The problem at this site is how to hold on to an exposed β-strand whose hydrophobic side chains sit among charged ones. The strand offers backbone hydrogen bonds, and a neighbouring helix adds more leucine, lysine and glutamate, so a binder has to cover nonpolar surface without stranding those charges. The target is the bifunctional precorrin-2 dehydrogenase/sirohydrochlorin ferrochelatase of Peptostreptococcus porci, possibly just one domain of it, and the binder is a 94-residue minibinder. All structures and binding effects here come from prediction, and none from bench measurement.

Target sequence: MFFPMMIDIEQMKVLIVGGGKIAYRKYNNVAMYANNITIVAKSFNESFLKEEFLKDNTDVKLLEKGFELSDLDGYDMVYAATDDRALNMAISEHCHSKKILVNSVDNHENSSFINMG

Starting binder: QRVRFEVGGMVATLTAPRIPAELAERLRRSRLAEDADPREVLRAAVAVPGAYVFVQGRVPGGPRLIQRLSTPAQVDEFVAEYERLARIYARRAQ

This is the structural model for those sequences.
Amino acid sequence: MFFPMMIDIEQMKVLIVGGGKIAYRKYNNVAMYANNITIVAKSFNESFLKEEFLKDNTDVKLLEKGFELSDLDGYDMVYAATDDRALNMAISEHCHSKKILVNSVDNHENSSFINMG
Amino acid sequence: QRVRFEVGGMVATLTAPRIPAELAERLRRSRLAEDADPREVLRAAVAVPGAYVFVQGRVPGGPRLIQRLSTPAQVDEFVAEYERLARIYARRAQ
């Protein structure tokens, strides 16, 4: 059962896994609160690569690679935001075993936190 | 104004209101300087008033790092991370 709380995430290392429209939306929401965001994806939606995005988002780091579970290590908070349900589940399982906070965008039951609207 | 350049396996574009002609020429030639220090070149670019640099660094056999740089600290961190990943992926290729 999720417990409502306010967490200061400014200093947290945040990883978003995915480069599509869902990942883009999650980034824009979390960027209002966190200063250390990395986004890892095999490919990025053109919205991420536009000059307008990069001009306005000075601290984001884009890492274009095939995803590996070891990419999760060292992060405080992870968004599993891919279009692959099996991959999102694997990300969530790894985060739970390592006590990394995880939000799986396709299933709250696989998440250790959710963002309230 | 914009100047596209390459240094140390990285591709970059400097954007600024005014770019000194001597700097623009140095940046355009940096691809040909095999021992050019990426930190020195990128730091010179971000030193231009109002400047930012869009940089991409493809690690051979590995990831592509993409970032906007506007300060010397960001330059140093980006180059260090690129070099760290390059060592990791070179070892994996062995």
């Amino acid at each position: 059962m999720f417990f409502p709380m306010m967490i200061d995430i400014e200093q947290m290392k945040v990883l978003i896994v995915g480069g599509g429209k869902i990942a883009y939306r999650k980034y824009n929401n979390v960027a209002m609160y966190a200063n250390n965001i990395t986004i890892v994806a095999k490919s990025f939606n053109e919205s991420f690569l536009k000059e307008e995005f990069l001009k306005d988002n000075t601290d984001v780091k884009l890492l274009e690679k095939g995803f590996e579970l070891s990419d999760l290590d060292g992060y405080d908070m992870v968004y599993a935001a891919t279009d692959d349900r099996a991959l999102n589940m694997a990300i969530s399982e790894h985060c739970h075993s390592k006590k990394i906070l995880v939000n799986s965008v396709d299933n709250h039951e696989n998440s250790s936190f959710i963002n309230m609207g | 104004q914009r100047v596209r350049f390459e240094v140390g396996g990285m591709v970059a574009t400097l954007t600024a209101p005014r770019i000194p002609a001597e700097l623009a020429e140095r940046l355009r030639r940096s691809r040909l300087a095999e021992d050019a220090d990426p930190r020195e070149v990128l730091r010179a670019a971000v030193a231009v008033p109002g400047a930012y640099v869009f940089v991409q660094g493809r690690v051979p056999g590995g990831p592509r790092l993409i970032q906007r740089l506007s300060t010397p600290a960001q330059v140093d961190e980006f180059v260090a991370e690129y070099e760290r990943l390059a060592r990791i992926y070179a070892r994996r290729a062995q």

In the starting model, the binder's fourth strand pairs with the target's strand: its Arg64 and Ile66 make backbone hydrogen bonds to target Glu64 and Leu62, respectively. Residue numbers overlap between the chains, so watch which one is meant. Each design is compared with the parent, the best design up to that point.

The first design combines R2I, F54K and Y89M, and its predicted affinity is greatly diminished. In the parent, Arg2 on the first strand forms a salt bridge with target Glu51, Phe54 on the third strand lies against target Leu54, and Tyr89 on the third helix grazes target Lys65 and Glu68. The variant cannot be placed reliably on the target. Losing an ion pair and putting a charge beside a leucine could both hurt, but the effects cannot be separated here.

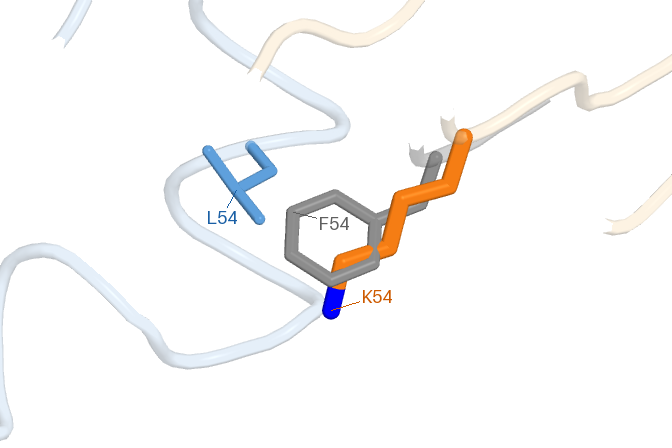
F54K beside target Leu54, with the old side chain in gray, the new one in orange and target residues in blue. Here and below, any dashes link polar atoms that lie close in one sampled model; the text goes by what most predictions agree on, which may be fewer bonds.

As for F54W, the binder is predicted to bind about as well as before. Tryptophan covers target Leu54 as phenylalanine does, and binder Arg68 picks up a hydrogen bond to the backbone of target Lys55. There seems to be room for a larger ring but no reward for it, so Phe54 stays.

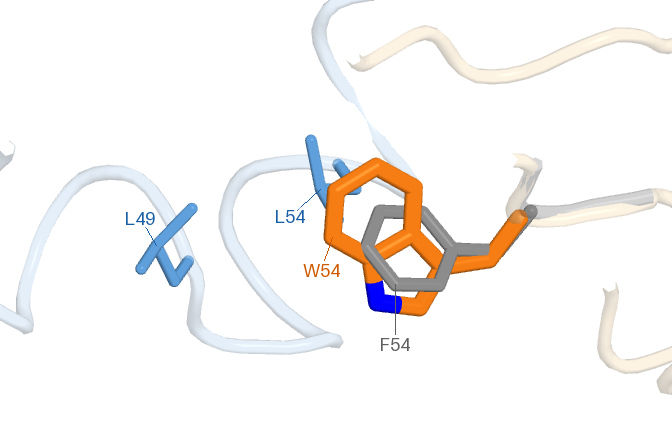
F54W with target Leu49 and Leu54.

Under R31G, computed affinity holds steady. This position in the binder's first helix makes no lasting target contact with either residue. Glycine tends to destabilize helices, but no cost shows in the binding prediction, and the parent is kept.

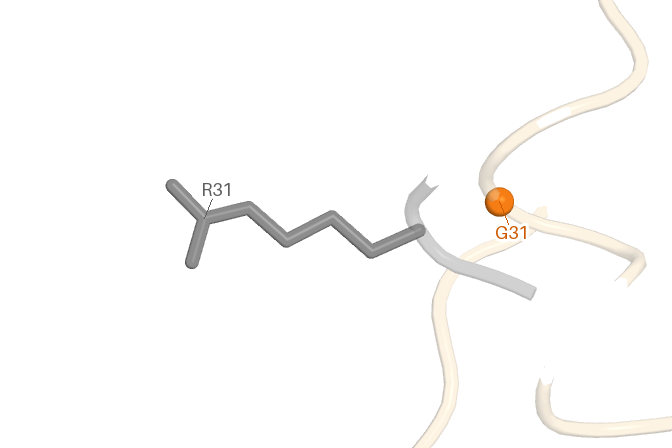
R31G, with no target residue near enough to draw.

Next is L65F, and the result is a far looser predicted binder. The parent's Leu65 sits on the pairing strand and nestles against target Leu63, whereas with phenylalanine no dependable complex emerges. Both side chains are hydrophobic, so I infer that shape matters here and a flat, rigid ring fits poorly where leucine sits.

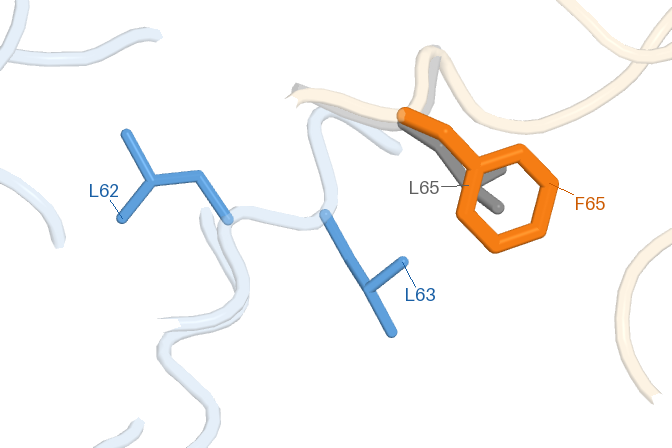
L65F with target Leu62 and Leu63.

The model suggests that R2I, R64W and Q67A together severely hinder recognition of the target. Binder Arg64 normally lies along target Glu64 and forms a salt bridge with it, besides the backbone pairing, while Gln67 only brushes target Val60 and Lys61. The binding mode now becomes uncertain. With Arg2 also gone, the ion pairs to target Glu51 and Glu64 are both compromised, a plausible cause that singles out no one replacement.

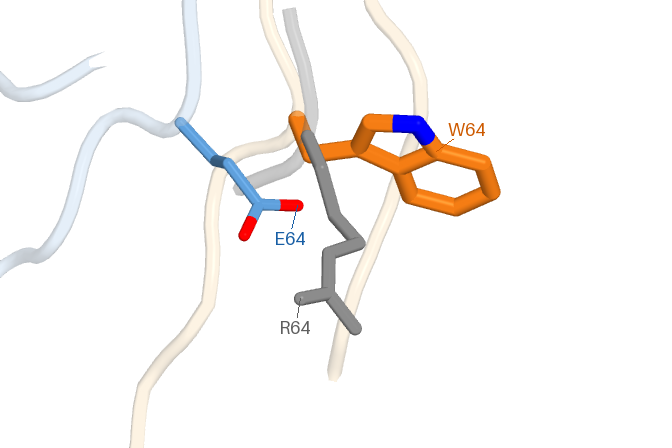
R64W with target Glu64.

Y89M on its own gives a large loss in predicted affinity, with no trustworthy docking. The contacts do not explain this, since binder Tyr89 hardly reaches target Lys65 and Glu68. Its ring may help position the third helix. Y89M could also account for the first design by itself, so that result says little about R2I or F54K.

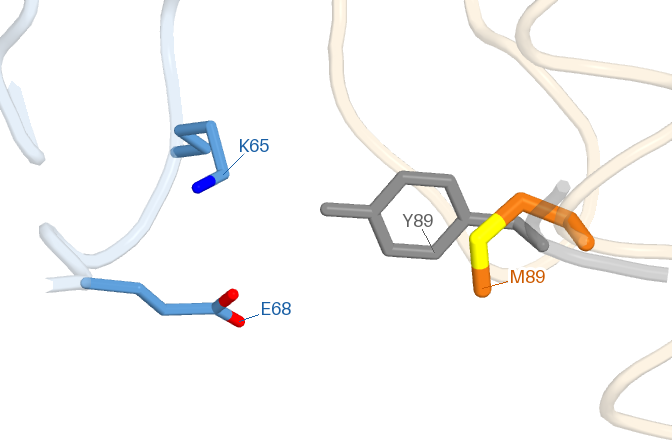
Y89M with target Lys65 and Glu68.

With P63Y, R68W and Y89H, predicted affinity is sharply diminished, and again the binder finds no well-defined position. The parent's Pro63, at one end of the pairing strand, rests on target Leu63 and Lys65. At the other end, its Arg68 lies across target Lys55 and Thr58 and hydrogen-bonds to the backbone of target Leu54. Bulky aromatics may suit neither spot, though losing Tyr89 could be enough.

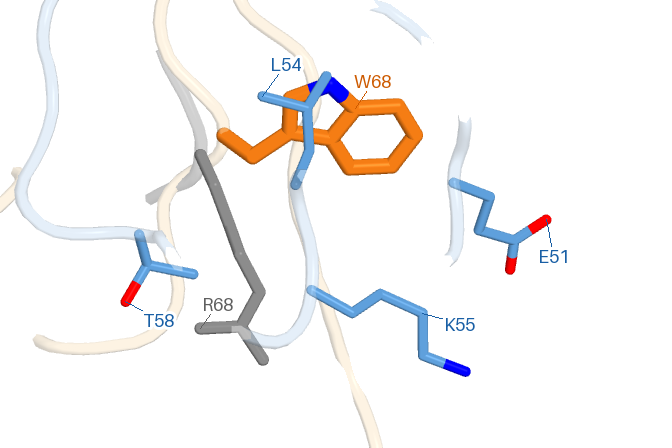
R68W with target Glu51, Leu54, Lys55 and Thr58.

As for L32P, the binder ends up with about the same expected affinity. Neither residue keeps contact with the target from this spot in the first helix, although binder Arg68 again gains the hydrogen bond to the target's Lys55 backbone. A helical proline is a folding risk with no evident benefit here, and it is not carried forward.

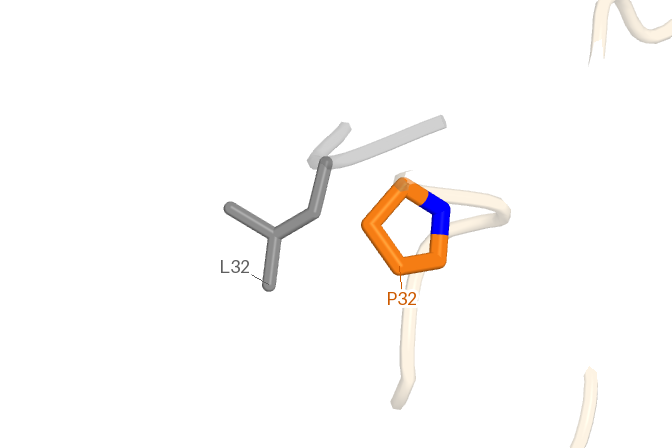
L32P, with no target residue close enough to show.

Under E34R, F54I and G61N, predicted affinity goes up by a large margin. Binder positions 34 and 61 are in loops and have no steady target contact before or after. Ile54 keeps the contact with target Leu54, and its neighbours engage further: binder Tyr52 now leans on target Lys55, Ile66 reaches target Leu54, and Arg68 bonds to the Lys55 backbone.

A compact, strand-favouring isoleucine may let the target's helix settle closer. The loop replacements could also act through shape or charge, however, so the credit belongs to the set. This design becomes the parent.

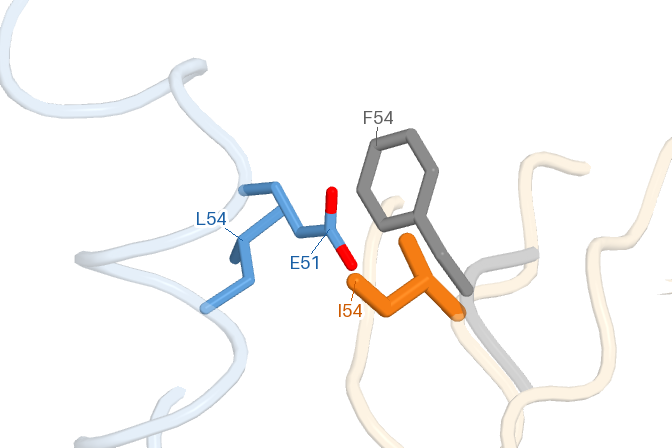
F54I with target Glu51 and Leu54.

The next design carries I54L, R64E and L65V, and it is modelled as a much looser binder, with no credible arrangement on the target. R64E swaps the salt bridge to target Glu64 for a likely repulsion, and L65V shortens the side chain that meets target Leu63. I54L alters the branching against target Leu54. The charge reversal is the obvious suspect, but it is not tested alone.

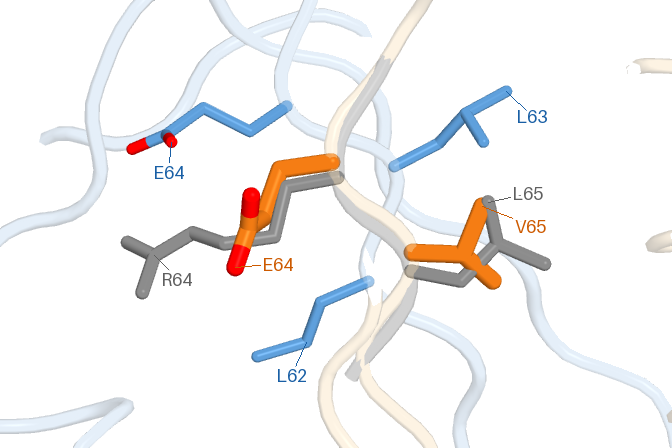
R64E and L65V with target Leu62, Leu63 and Glu64.

The model suggests that Y52T, Q74N and R92A strongly hinder recognition. Binder Thr52 still touches target Lys55 but lacks tyrosine's hydrogen bond to target Glu51. On the third helix, Asn74 loses the bond that the longer glutamine makes to the target's Thr58 backbone, and Ala92 gives up the salt bridge to target Glu68. All three side chains are shorter, suggesting that reach matters for these outlying polar contacts, at least collectively.

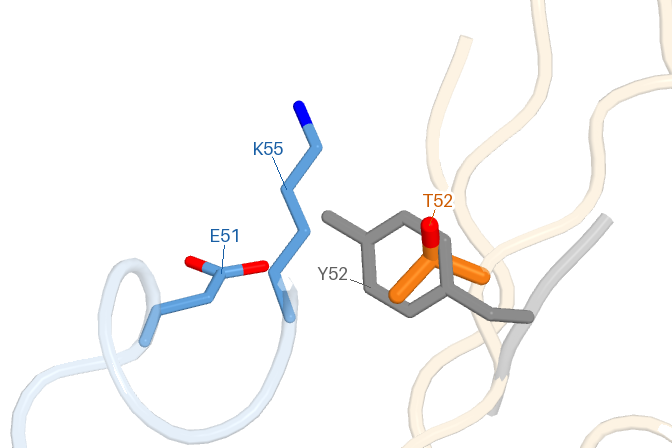
Y52T with target Glu51 and Lys55.

The variant with P63D, E77W and Y89D shows a large computed loss in affinity. Binder Asp63 keeps contact with target Lys65 but leaves Leu63, Asp89 falls out of contact, and the salt bridge from binder Arg58 to target Glu64 disappears. Trp77 does settle on target Lys61, which Glu77 only skims, and binder Leu85 now meets target Leu63, but this does not compensate. New carboxylates near target Glu64 and Glu68 may be unwelcome, and Tyr89 is again missing.

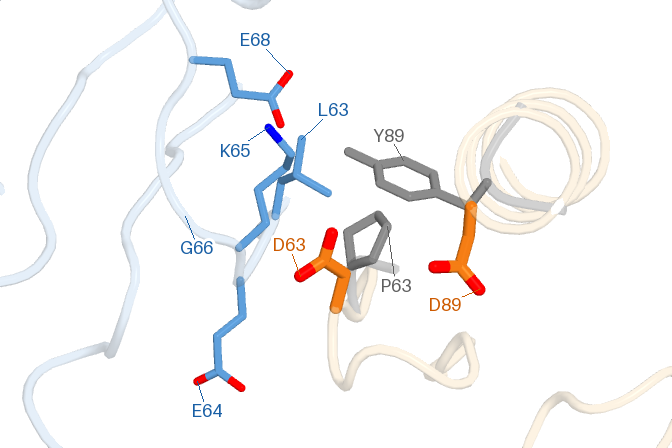
P63D and Y89D with target Leu63, Glu64, Lys65 and Glu68.

With I66M, predicted affinity is improved over the parent. The binder's residue 66 keeps its backbone pairing and side-chain contact with target Leu62, but trades target Leu54 for Phe44. The longer, more flexible methionine apparently reaches an aromatic ring that isoleucine cannot. The gain comes even though binder Tyr52 loses its hydrogen bond to target Glu51, and this design becomes the parent.

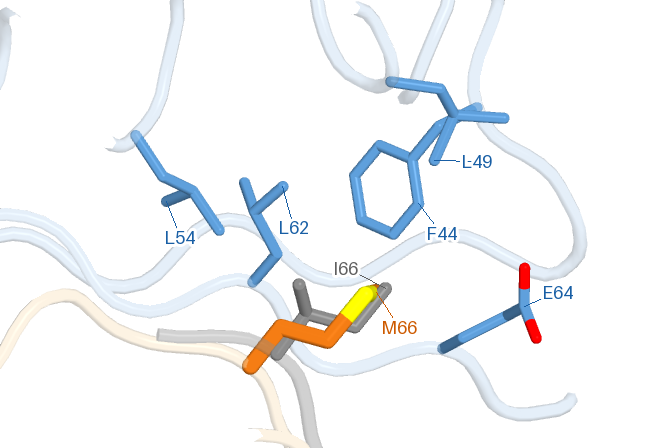
I66M with target Phe44, Leu49, Leu54 and Leu62.

As for P63D, R64H and L85Y, the binder is expected to bind far worse, and its placement is too uncertain to read contacts from. Aspartate puts a charge where proline meets target Leu63, and the shorter, mostly neutral histidine is a poor substitute for arginine opposite target Glu64. Tyrosine adds bulk where binder Leu85 only just reaches target Leu63. Any of these could contribute.

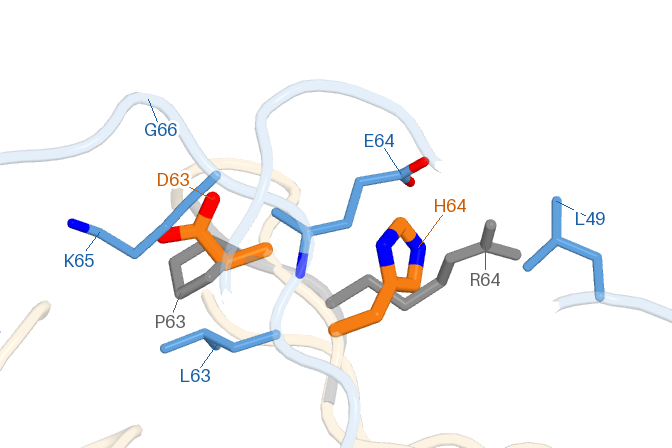
R64H and P63D with target Leu63, Glu64 and Lys65.

Under R28E, modelled affinity holds steady. Neither residue at this position in the binder's first helix engages the target, which probably explains why reversing the charge passes unnoticed. The parent stays.

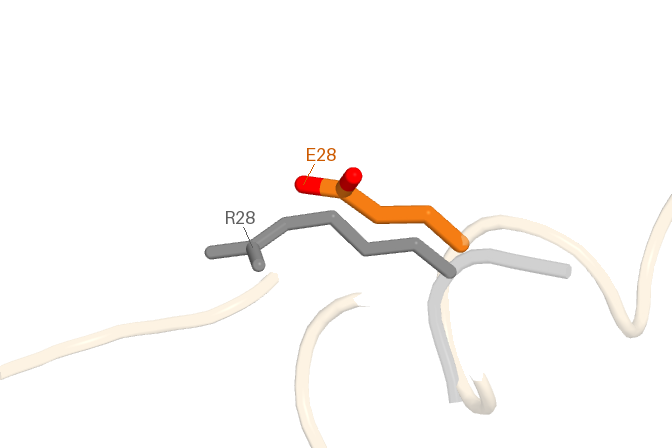
R28E, with no target residue within drawing range.

Then comes A44L, predicted to bind about as tightly as the parent. The binder's position 44, in its second helix, has no steady target contact either way. The added hydrophobic bulk finds nothing on the target to cover and is not adopted.

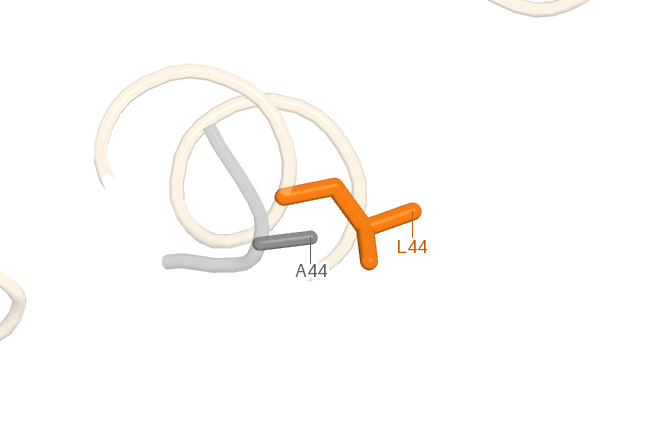
A44L, with no target residue nearby to display.

The model suggests that Y52R hinders recognition. Binder Arg52 still lies against target Lys55, but it brings a positive charge close to the lysine's own, and binder Met66 loses touch with target Phe44. Repulsion that disturbs the nearby packing is a reasonable reading, since tyrosine can cover the lysine's hydrocarbon stem without that penalty.

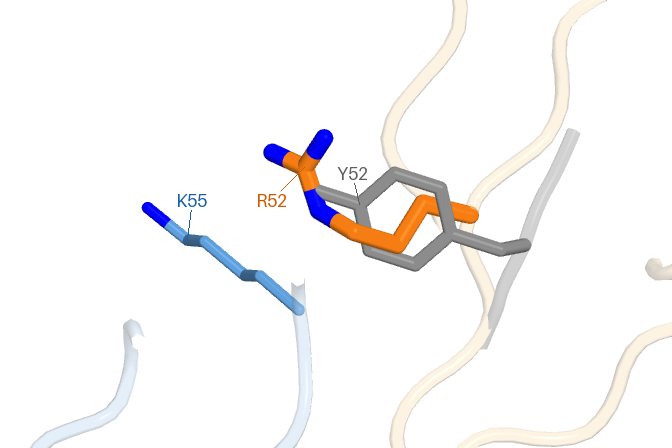
Y52R with target Lys55.

Variant E77D shows essentially no change in predicted affinity. In this parent, binder Glu77 has no persistent target contact, and neither does aspartate. Shortening the side chain while keeping its charge seems immaterial, so Glu77 remains.

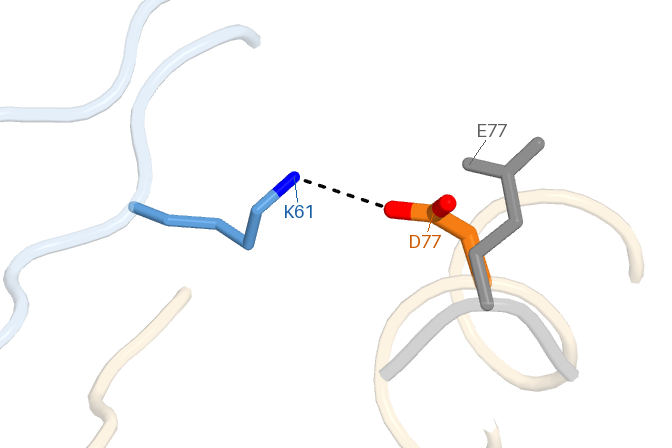
E77D with target Lys61.

With R2M, Y52F and Y89F, predicted affinity is diminished. Binder Met2 loses the salt bridge to target Glu51, while Phe52 stays on target Lys55 and Phe89 now packs against target Lys65. The missing ion pair is the most visible cause, though either lost hydroxyl could matter. The drop is milder than with Y89M, hinting that phenylalanine preserves some of what Tyr89 provides, although the parents differ.

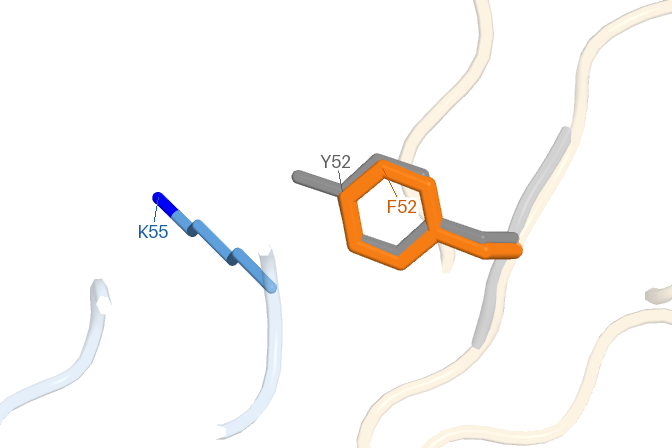
Y52F with target Lys55.

The best design overall carries E34R, F54I, G61N and I66M. It is predicted to bind far better than the starting design, and its interface is modelled with confidence.

Final binder: QRVRFEVGGMVATLTAPRIPAELAERLRRSRLARDADPREVLRAAVAVPGAYVIVQGRVPNGPRLMQRLSTPAQVDEFVAEYERLARIYARRAQ

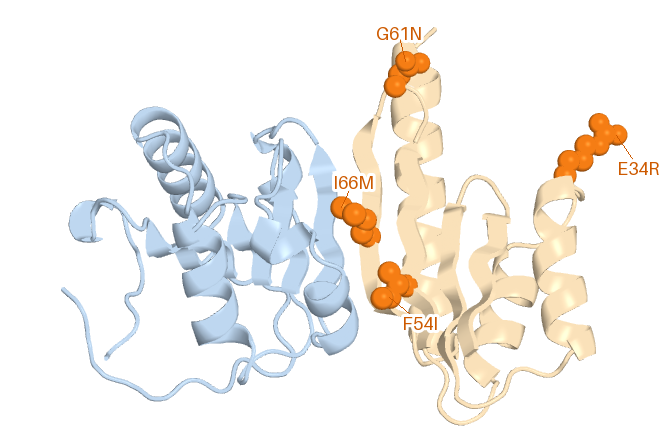
The whole final complex, with the target in pale blue, the binder in pale orange and side chains that differ from the start as orange spheres.

The predictions favour a binder that pairs its backbone with target Leu62 and Glu64 and surrounds that pairing with well-fitted hydrophobic side chains. On the binder, that means a long, flexible methionine at 66 to reach target Phe44, leucine at 65 and proline at 63 against target Leu63, and a hydrophobe at 54 against target Leu54 and Lys55. Isoleucine is the choice at 54, though its benefit appears only alongside Arg34 and Asn61.

Around this core, the favoured design has long polar side chains: Arg2 for target Glu51, Arg58 and Arg64 for target Glu64, Arg92 for target Glu68, and Arg68 and Gln74 for the target backbone at Lys55 and Thr58, respectively. Support for these is less direct, because they are changed only in combination or, for Arg58, not at all. Binder Tyr52 suits target Lys55, and Tyr89 is worth keeping despite its slight contact.

The clearest things to avoid in the binder are phenylalanine at 65, methionine at 89 and arginine at 52, each predicted to weaken binding on its own. The combined designs also argue against acids near target Glu64 and Glu68, and against shortening the outlying polar side chains. The replacements tried at binder positions 28, 31, 32, 44 and 77 leave predicted binding about where it is.